Client: The target is a type VI secretion protein from Betaproteobacteria.

Target sequence: MQVLALCLAVGGCSMFKPSIKLSSVSFSVASQANDDTPIPIDLVVVDDEELLKKLLALPASQWFEQRAQLQRDFPQALYVWSKELVPGQRLDVADAPVKGRRGAVVLVYAGYSSPGMHRLRLDQQKNVILYLDSQDVRWVSGD

Starting minibinder: SFEEIEMLFDVLIDHLKYRIEIKKKIKEAEEDDEDELEKLYKQLKLTEHNIKIVINKIIKYFASQ

Backbone model:
């Protein structure tokens, strides 16, 4: 029966860890966003609860400063997918690079020049629409 | 707020332009390039889904005015 096969596929001591729902992220960047400069965007997959607590305390600037060392320190618990978006750009990641991972949290950091967290959690929705506004990233929709 | 509706129209316009681009690429693709066509149809399906979502948000905004 398909239920038995699904239970076996979960595996490990967390036998009911679901797959991450996130399968796509759509970005729209406002004209002249970030004082008309490019915005670094990181999709961050974290599979460690203590590391997650650390990341949830970091503003975006600190994430971008520390990410290289964090990736070296946590090579099996931290995965980063990076892009740079320009004002007025649209990017559609139809098969998000994190699709199918289990139990991990997915964050987005937007590297605005202005101070701020510039961070959203994405993993609880399948298709997410984000808007990079003038000075911050905004949630449009998730389903 | 007025800022929210401006955002929604910006997002809608971007998706409508992207849909045109995807449909053009589908017409230009080789019929036997099954991997490329599969990618394009997935992108089109997602784009059309997002258009419906954003339109519904715009409709709800004006219905609440």
């Amino acid at each position: 029966m398909q239920v038995l096969a699904l239970c076996l596929a979960v595996g490990g001591c967390s036998m009911f860890k679901p797959s991450i729902k996130l399968s796509s992220v759509s970005f729209s960047v406002a004209s002249q966003a970030n004082d008309d400069t490019p915005i670094p965007i990181d999709l961050v997959v974290v599979d460690d609860e203590e590391l997650l607590k650390k990341l949830l305390a970091l503003p975006a600037s600190q994430w971008f400063e520390q990410r290289a060392q964090l990736q070296r320190d946590f090579p099996q618990a931290l995965y980063v997918w990076s892009k740079e978006l320009v004002p007025g750009q649209r990017l559609d990641v139809a098969d998000a690079p994190v699709k199918g991972r289990r139990g991990a949290v997915v964050l987005v950091y937007a590297g605005y020049s202005s101070p701020g967290m510039h961070r959203l959690r994405l993993d609880q929705q399948k298709n997410v629409i984000l808007y990079l506004d003038s000075q911050d990233v905004r949630w449009v929709s998730g389903d | 707020s007025f800022e929210e509706i401006e955002m929604l129209f910006d997002v809608l316009i971007d998706h409508l332009k992207y849909r045109i681009e995807i449909k053009k690429k589908i017409k230009e693709a080789e019929e036997d390039d099954e991997d490329e066509l599969e990618k394009l149809y997935k992108q089109l399906k997602l784009t059309e889904h997002n258009i419906k979502i954003v339109i519904n948000k715009i409709i709800k905004y004006f219905a609440s005015q």

Consultant: All structures here are modelled and all binding effects predicted, not measured.

Client: In the binder, M7 rests against the target's Y131, R138 and V140, while E3 grazes target R138 and K42 grazes target D95. Does E3D/M7L/K42R increase binding, decrease it or leave it unchanged?

Consultant: Predicted binding decreases, so the starting design remains the incumbent. Binder R42 forms a salt bridge with target D95, L7 keeps methionine's partners, and D3 has no stable contact. Branched leucine may fit less well than flexible methionine, but no change is isolated.

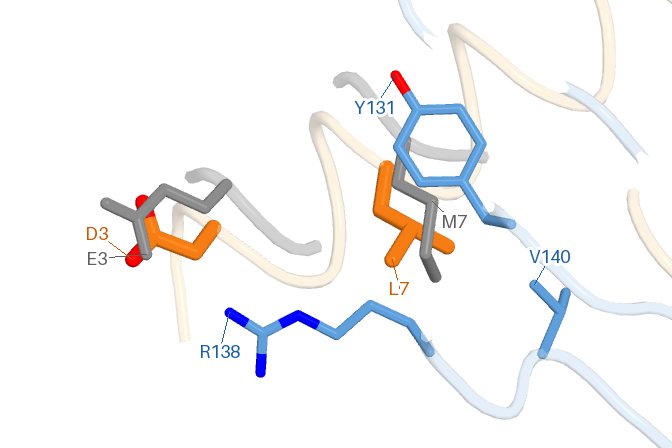
M7L and E3D beside target Y131, R138 and V140, with old side chains gray, new ones orange and target residues blue. These views use one predicted model apiece and draw its polar contacts as dashes; some don't hold up in repeat predictions, and the text doesn't count them.

Client: How does M7F/K57V compare with the incumbent? Besides the methionine, it replaces K57, which hydrogen-bonds to the target's V140 backbone and lies against its S141.

Consultant: It probably underperforms. F7 keeps the same partners, but V57 only skims the target, and binder D10 loses its hold on target Y131. These lost hydrogen bonds may outweigh gains elsewhere, including a salt bridge from binder D14 to target R90.

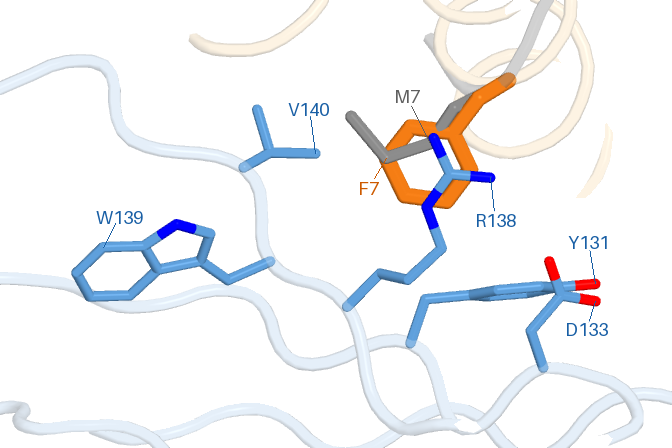
M7F near target Y131, R138 and V140, with the old binder overlaid on the new pose.

Client: Binder E3 and L8 only brush the target's R138 and V140, respectively. Does E3I/L8F strengthen binding?

Consultant: No, predicted binding stays roughly level, and neither change is kept. The larger F8 settles against target V140, while I3 remains marginal. Extra packing here apparently adds little.

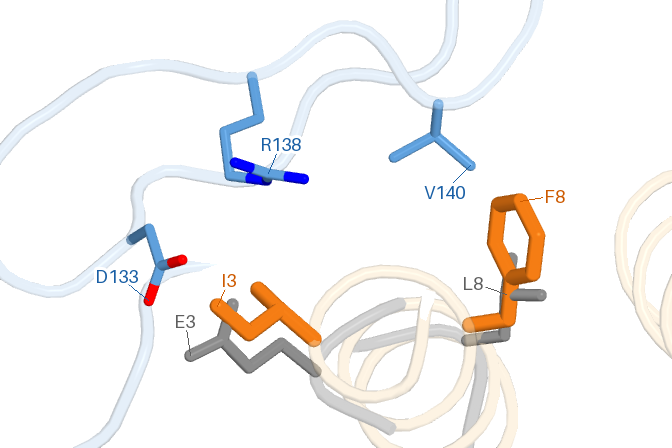
L8F and E3I with target D133, R138 and V140.

Client: Does D14G/Y18T/H49R gain or lose affinity? D14 hydrogen-bonds to target S28, Y18 lies against target R90 and D92, and H49 touches and hydrogen-bonds to target D143.

Consultant: It gains predicted affinity and becomes the incumbent. R49 forms a salt bridge with target D143 and leans on target N127. Both T18 and the G14 backbone hydrogen-bond to target R90. Smaller residues may let that arginine reach the helix, though the three changes share the credit.

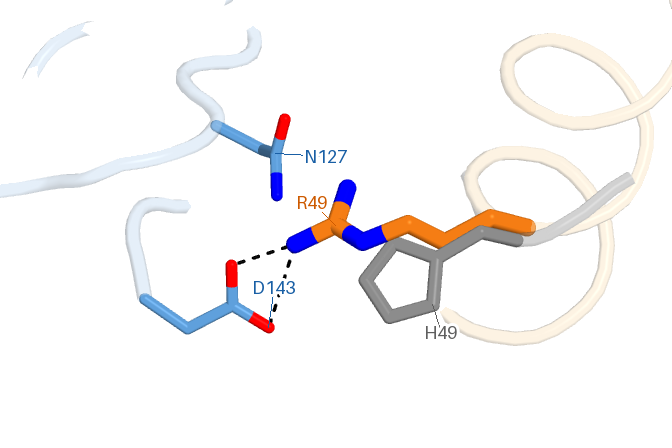
H49R with target N127 and D143.

Client: Is E3F/T18I/K42Q a better binder? In this incumbent, E3 grazes target R138, T18 bonds to target R90, and K42 has a salt bridge with target D95.

Consultant: No, it is predicted to be far poorer. I18 merely rests on target R90, Q42 touches target A94 without the salt bridge, and F3 finds no lasting partner. Giving up polar interactions with charged residues is the likely cost.

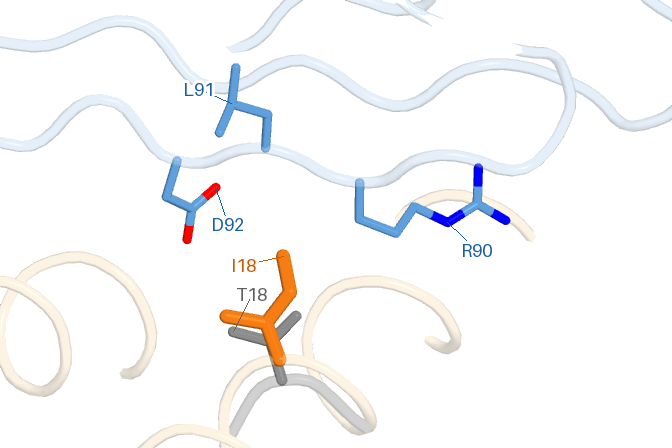
T18I with target R90, L91 and D92.

Client: Should we expect improvement from V11L/T18Q/L46N? Besides T18 with its bond to target R90, it replaces V11, against target Y131, and L46, against target S24 and A94.

Consultant: No, expect a decline. L11 adds contact with target V140, and N46 hydrogen-bonds to target S24 and D92. However, Q18 lacks threonine's bond, and binder R49 trades its salt bridge for hydrogen bonds. The new polar contacts may not repay the cost of shedding water.

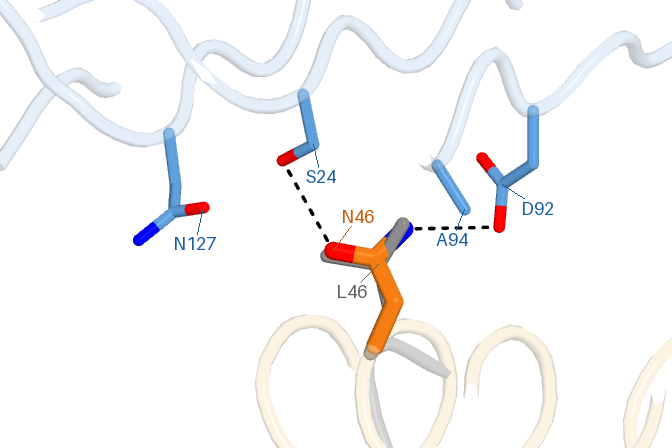
L46N with target S24, D92, A94 and N127.

Client: Binder D10 touches and hydrogen-bonds to target Y131, while F62 has no consistent target contact. How would you classify D10E/F62Y?

Consultant: Predicted binding is essentially unchanged, so the incumbent stays. E10 preserves the same interactions and Y62 remains unengaged. Either acid seems able to accept the target tyrosine's hydrogen bond.

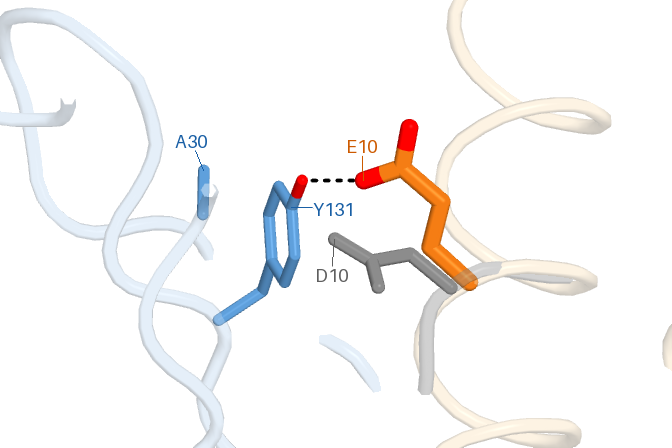
D10E with target A30 and Y131.

Client: Evaluate E3Y/D10E/V11I against the incumbent, where E3 skims target R138 and both D10 and V11 meet target Y131.

Consultant: It probably matches the incumbent and is not adopted. Y3 hydrogen-bonds to target D133, E10 keeps aspartate's bond, and I11 also reaches target V140. The contacts do not explain why these additions bring no benefit.

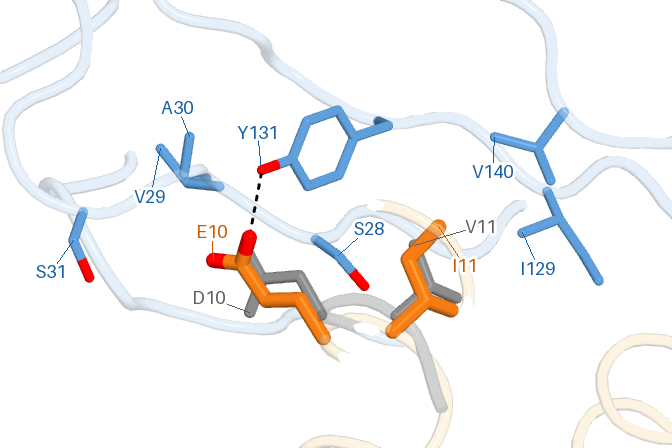
D10E and V11I near target A30, Y131 and V140.

Client: Does M7L/T18I/R49T tighten the hold? M7 covers the target's Y131, R138 and V140, T18 bonds to its R90, and R49 engages its N127 and D143.

Consultant: No, modelled binding gets much weaker. L7 retains its neighbours, but I18 cannot hydrogen-bond through its side chain and T49 loses steady contact. Binder H15 also switches from target R90 to D92. Disrupted hydrogen bonding around that arginine plausibly contributes, despite its new salt bridge with binder D10.

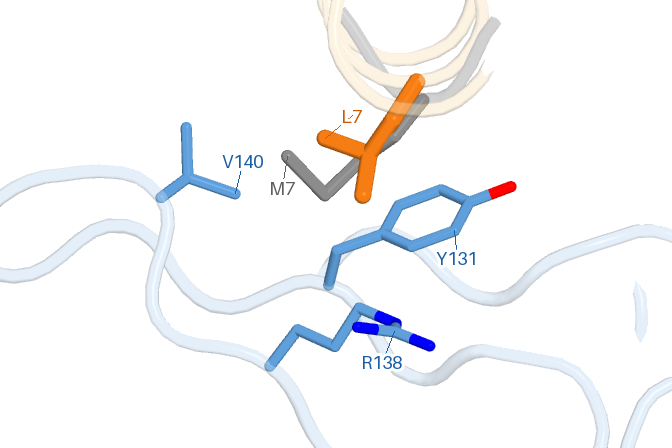
M7L with target Y131, R138 and V140.

Client: Does V11L/H15I/R49L gain or lose affinity? V11 touches target Y131, H15 hydrogen-bonds to target S26 and R90, and R49 pairs with target D143.

Consultant: Neither; predicted affinity is about the same, and the incumbent stands. L11, I15 and L49 rest on the target's V140, R90 and N127, respectively, and binder N50 gains a hydrogen bond to target S26. These contacts may compensate, suggesting the R49 salt bridge is replaceable.

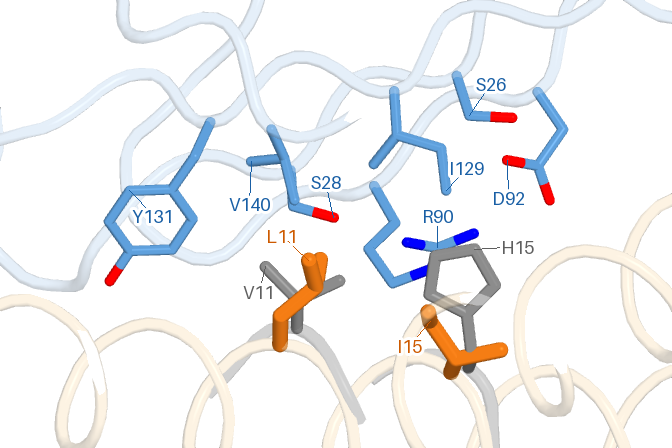
V11L and H15I near target S26, R90, Y131 and V140.

Client: Is M7E/D10Y/R49M better than the incumbent? M7 and D10 both contact target Y131, and R49 bridges to target D143.

Consultant: No, it is a poorer binder in the predictions. E7 forms a salt bridge with target R138 but sits near the like-charged target D133. Y10 bonds to the target's V29 backbone, and M49 keeps only target N127. Charge repulsion and lost packing around binder position 7 are plausible causes.

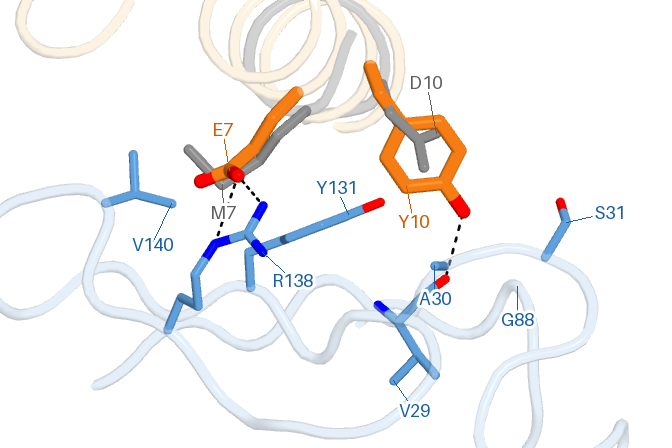
D10Y and M7E near target V29, A30, Y131 and R138.

Client: Would M7I/H15K/R49N improve things? M7 spans the target's Y131, R138 and V140, H15 bonds to its S26 and R90, and R49 meets its N127 and D143.

Consultant: No, expect a steep decline. I7 reaches only target Y131, and N49 hardly makes contact. K15 forms a salt bridge with target D92, but neither it nor binder T18 holds target R90. Several parts of the interface appear to loosen together.

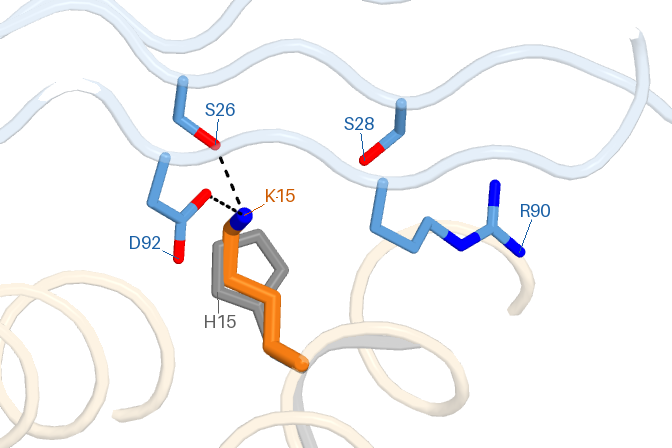
H15K with target S26, S28, R90 and D92.

Client: Classify M7E/L8M/L46I. M7 occupies the patch around target Y131, L8 brushes target V140, and L46 rests on target S24 and A94.

Consultant: Predicted binding decreases sharply, and the binder docks differently. E7 grazes target R90, M8 meets target Q89, and I46 meets target T37. A charge in place of methionine may help unsettle the original arrangement, though the other changes could contribute.

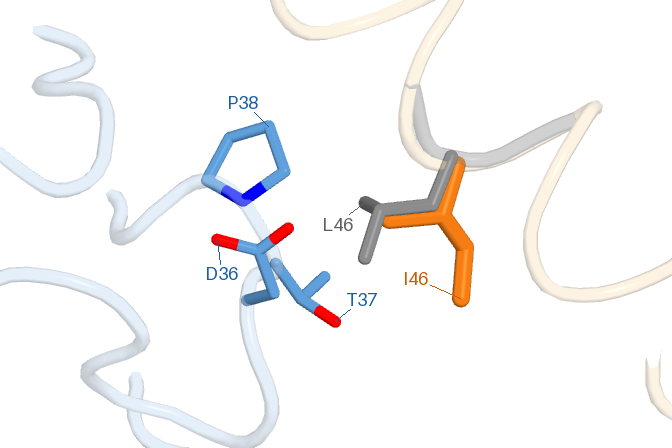
L46I with target D36, T37 and P38, the old binder superimposed on the new pose.

Client: How does M7Q/D10E compare? M7 sits on the target's Y131, R138 and V140, and D10 bonds to that same tyrosine.

Consultant: It probably underperforms by a wide margin. Q7 keeps target Y131 and hydrogen-bonds to target D133, but loses the rest of the patch. E10 retains its contacts and seems harmless in earlier variants, so the loss of methionine's nonpolar packing is the likely cause.

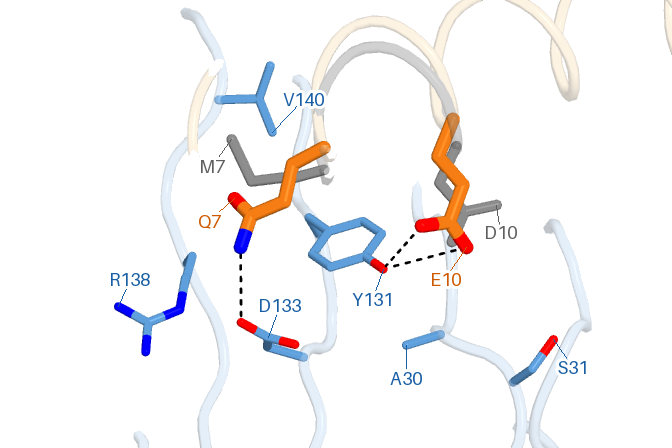
M7Q and D10E near target Y131, D133, R138 and V140.

Client: Does V11T/H15Y/L46S strengthen binding? V11 contacts target Y131, H15 bonds to target S26 and R90, and L46 covers target S24 and A94.

Consultant: No, computed binding is far weaker. T11 makes only glancing contacts and S46 has no stable partner. Y15 keeps target S26 and touches target I129, but leaves the arginine. Swapping nonpolar side chains for small polar ones probably strips away useful packing.

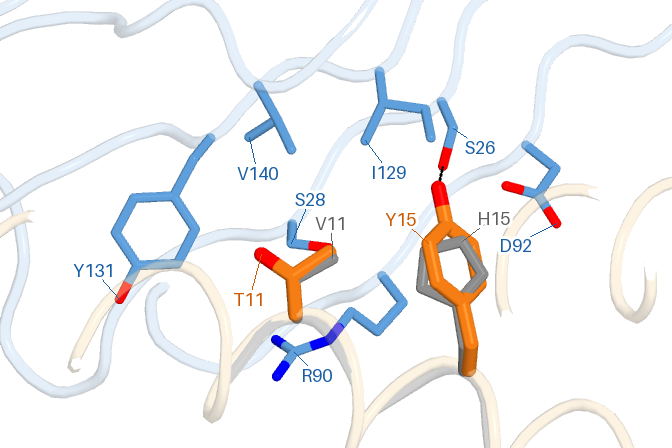
H15Y and V11T near target S26, R90, I129 and Y131.

Client: Does affinity rise or fall with M7N/D10N/R49Y? M7 and D10 converge on target Y131, while R49 pairs with target D143.

Consultant: Predicted affinity falls greatly. N7 bonds to target D133 but gives up target R138 and V140, and N10 scarcely reaches the tyrosine. Y49 replaces the salt bridge with a hydrogen bond. As with glutamine, an amide seems a poor substitute for M7.

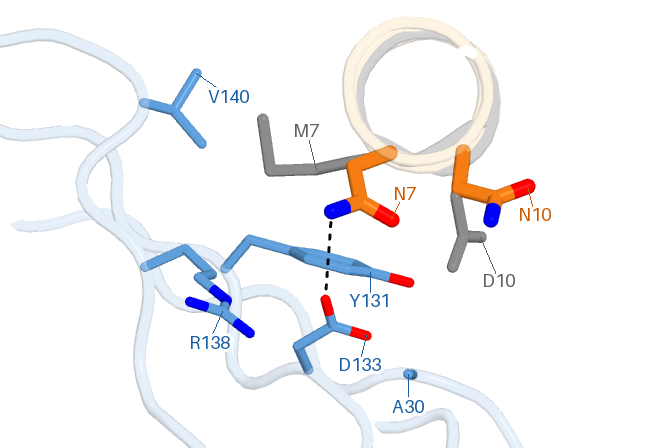
M7N and D10N near target Y131, D133, R138 and V140.

Client: Is V11G/N50Y/I53T the better binder? V11 lies against target Y131, N50 against target I129, and I53 lightly touches target I129, S141 and D143.

Consultant: No, it is predicted to be much poorer. Its placement is too uncertain to assign contacts. Glycine could remove packing and destabilize the first helix, and tyrosine could crowd the interface, but both ideas are conjecture.

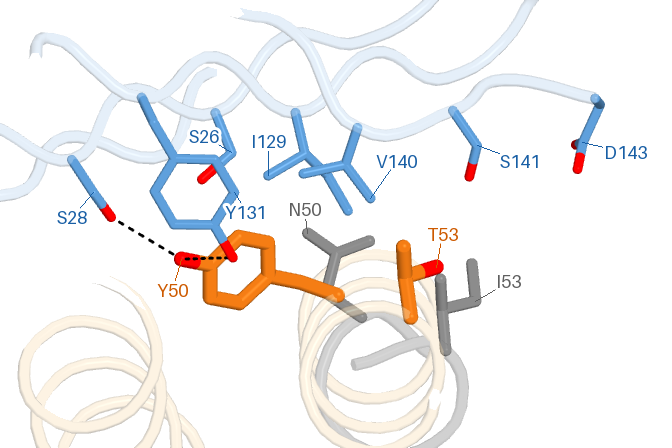
N50Y and I53T near target S26, I129, S141 and D143.

Client: Should we expect T47V/I53T to help? T47 only grazes target D92, and I53 only grazes target I129, S141 and D143.

Consultant: Yes, improvement is expected, and it becomes the incumbent. T53 settles against target I129, while V47 stays peripheral. Binder N50 takes over from H15 in hydrogen-bonding to target S26. The smaller threonine may seat the second helix better, although neither change appears alone.

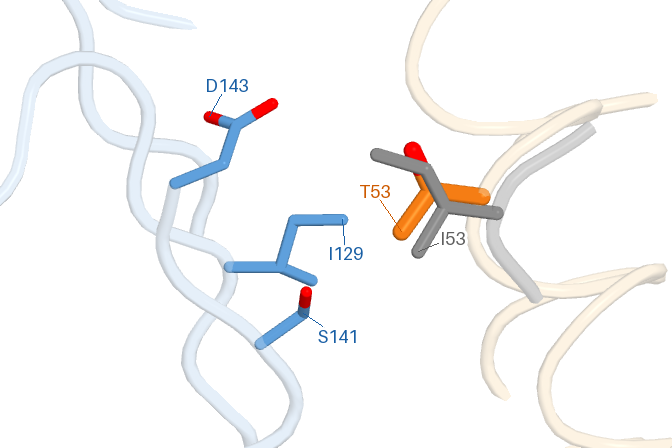
I53T with target I129, S141 and D143.

Client: Which design is best overall?

Consultant: This incumbent, carrying D14G/Y18T/T47V/H49R/I53T. It is predicted to bind far better than the starting design, with a confidently modelled interface.

Final sequence: SFEEIEMLFDVLIGHLKTRIEIKKKIKEAEEDDEDELEKLYKQLKLVERNIKTVINKIIKYFASQ

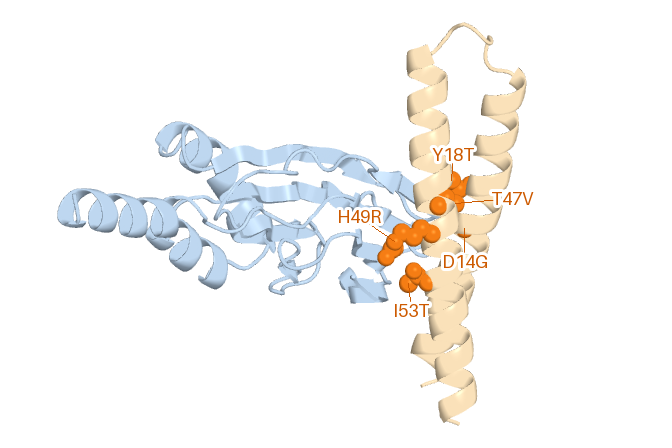
The final complex, with the target pale blue, the binder pale orange and side chains that differ from the start as orange spheres.

Client: What does this target want from a binder?

Consultant: On the binder's first helix, the predictions favor methionine at 7, spread across the target's Y131, R138 and V140. Beside it, they favor an acid at 10 to hydrogen-bond to that tyrosine, and valine or a similar nonpolar residue at 11. Glycine at 14 with threonine at 18 suits target R90, which binder H15 also holds, although isoleucine at 15 is tolerated in one combination.

On the second helix, they favor K42 pairing with target D95, L46 covering target S24, D92 and A94, and K57 bonding to the target's V140 backbone. Compact N50 and T53 fit against target I129. R49 engages target N127 and D143, though leucine can serve there alongside other changes.

The predictions argue against replacing M7, T18 or L46: every variant that does so fares worse, albeit always with accompanying changes. Above all, they discourage trading nonpolar packing at binder position 7 for an extra hydrogen bond or salt bridge.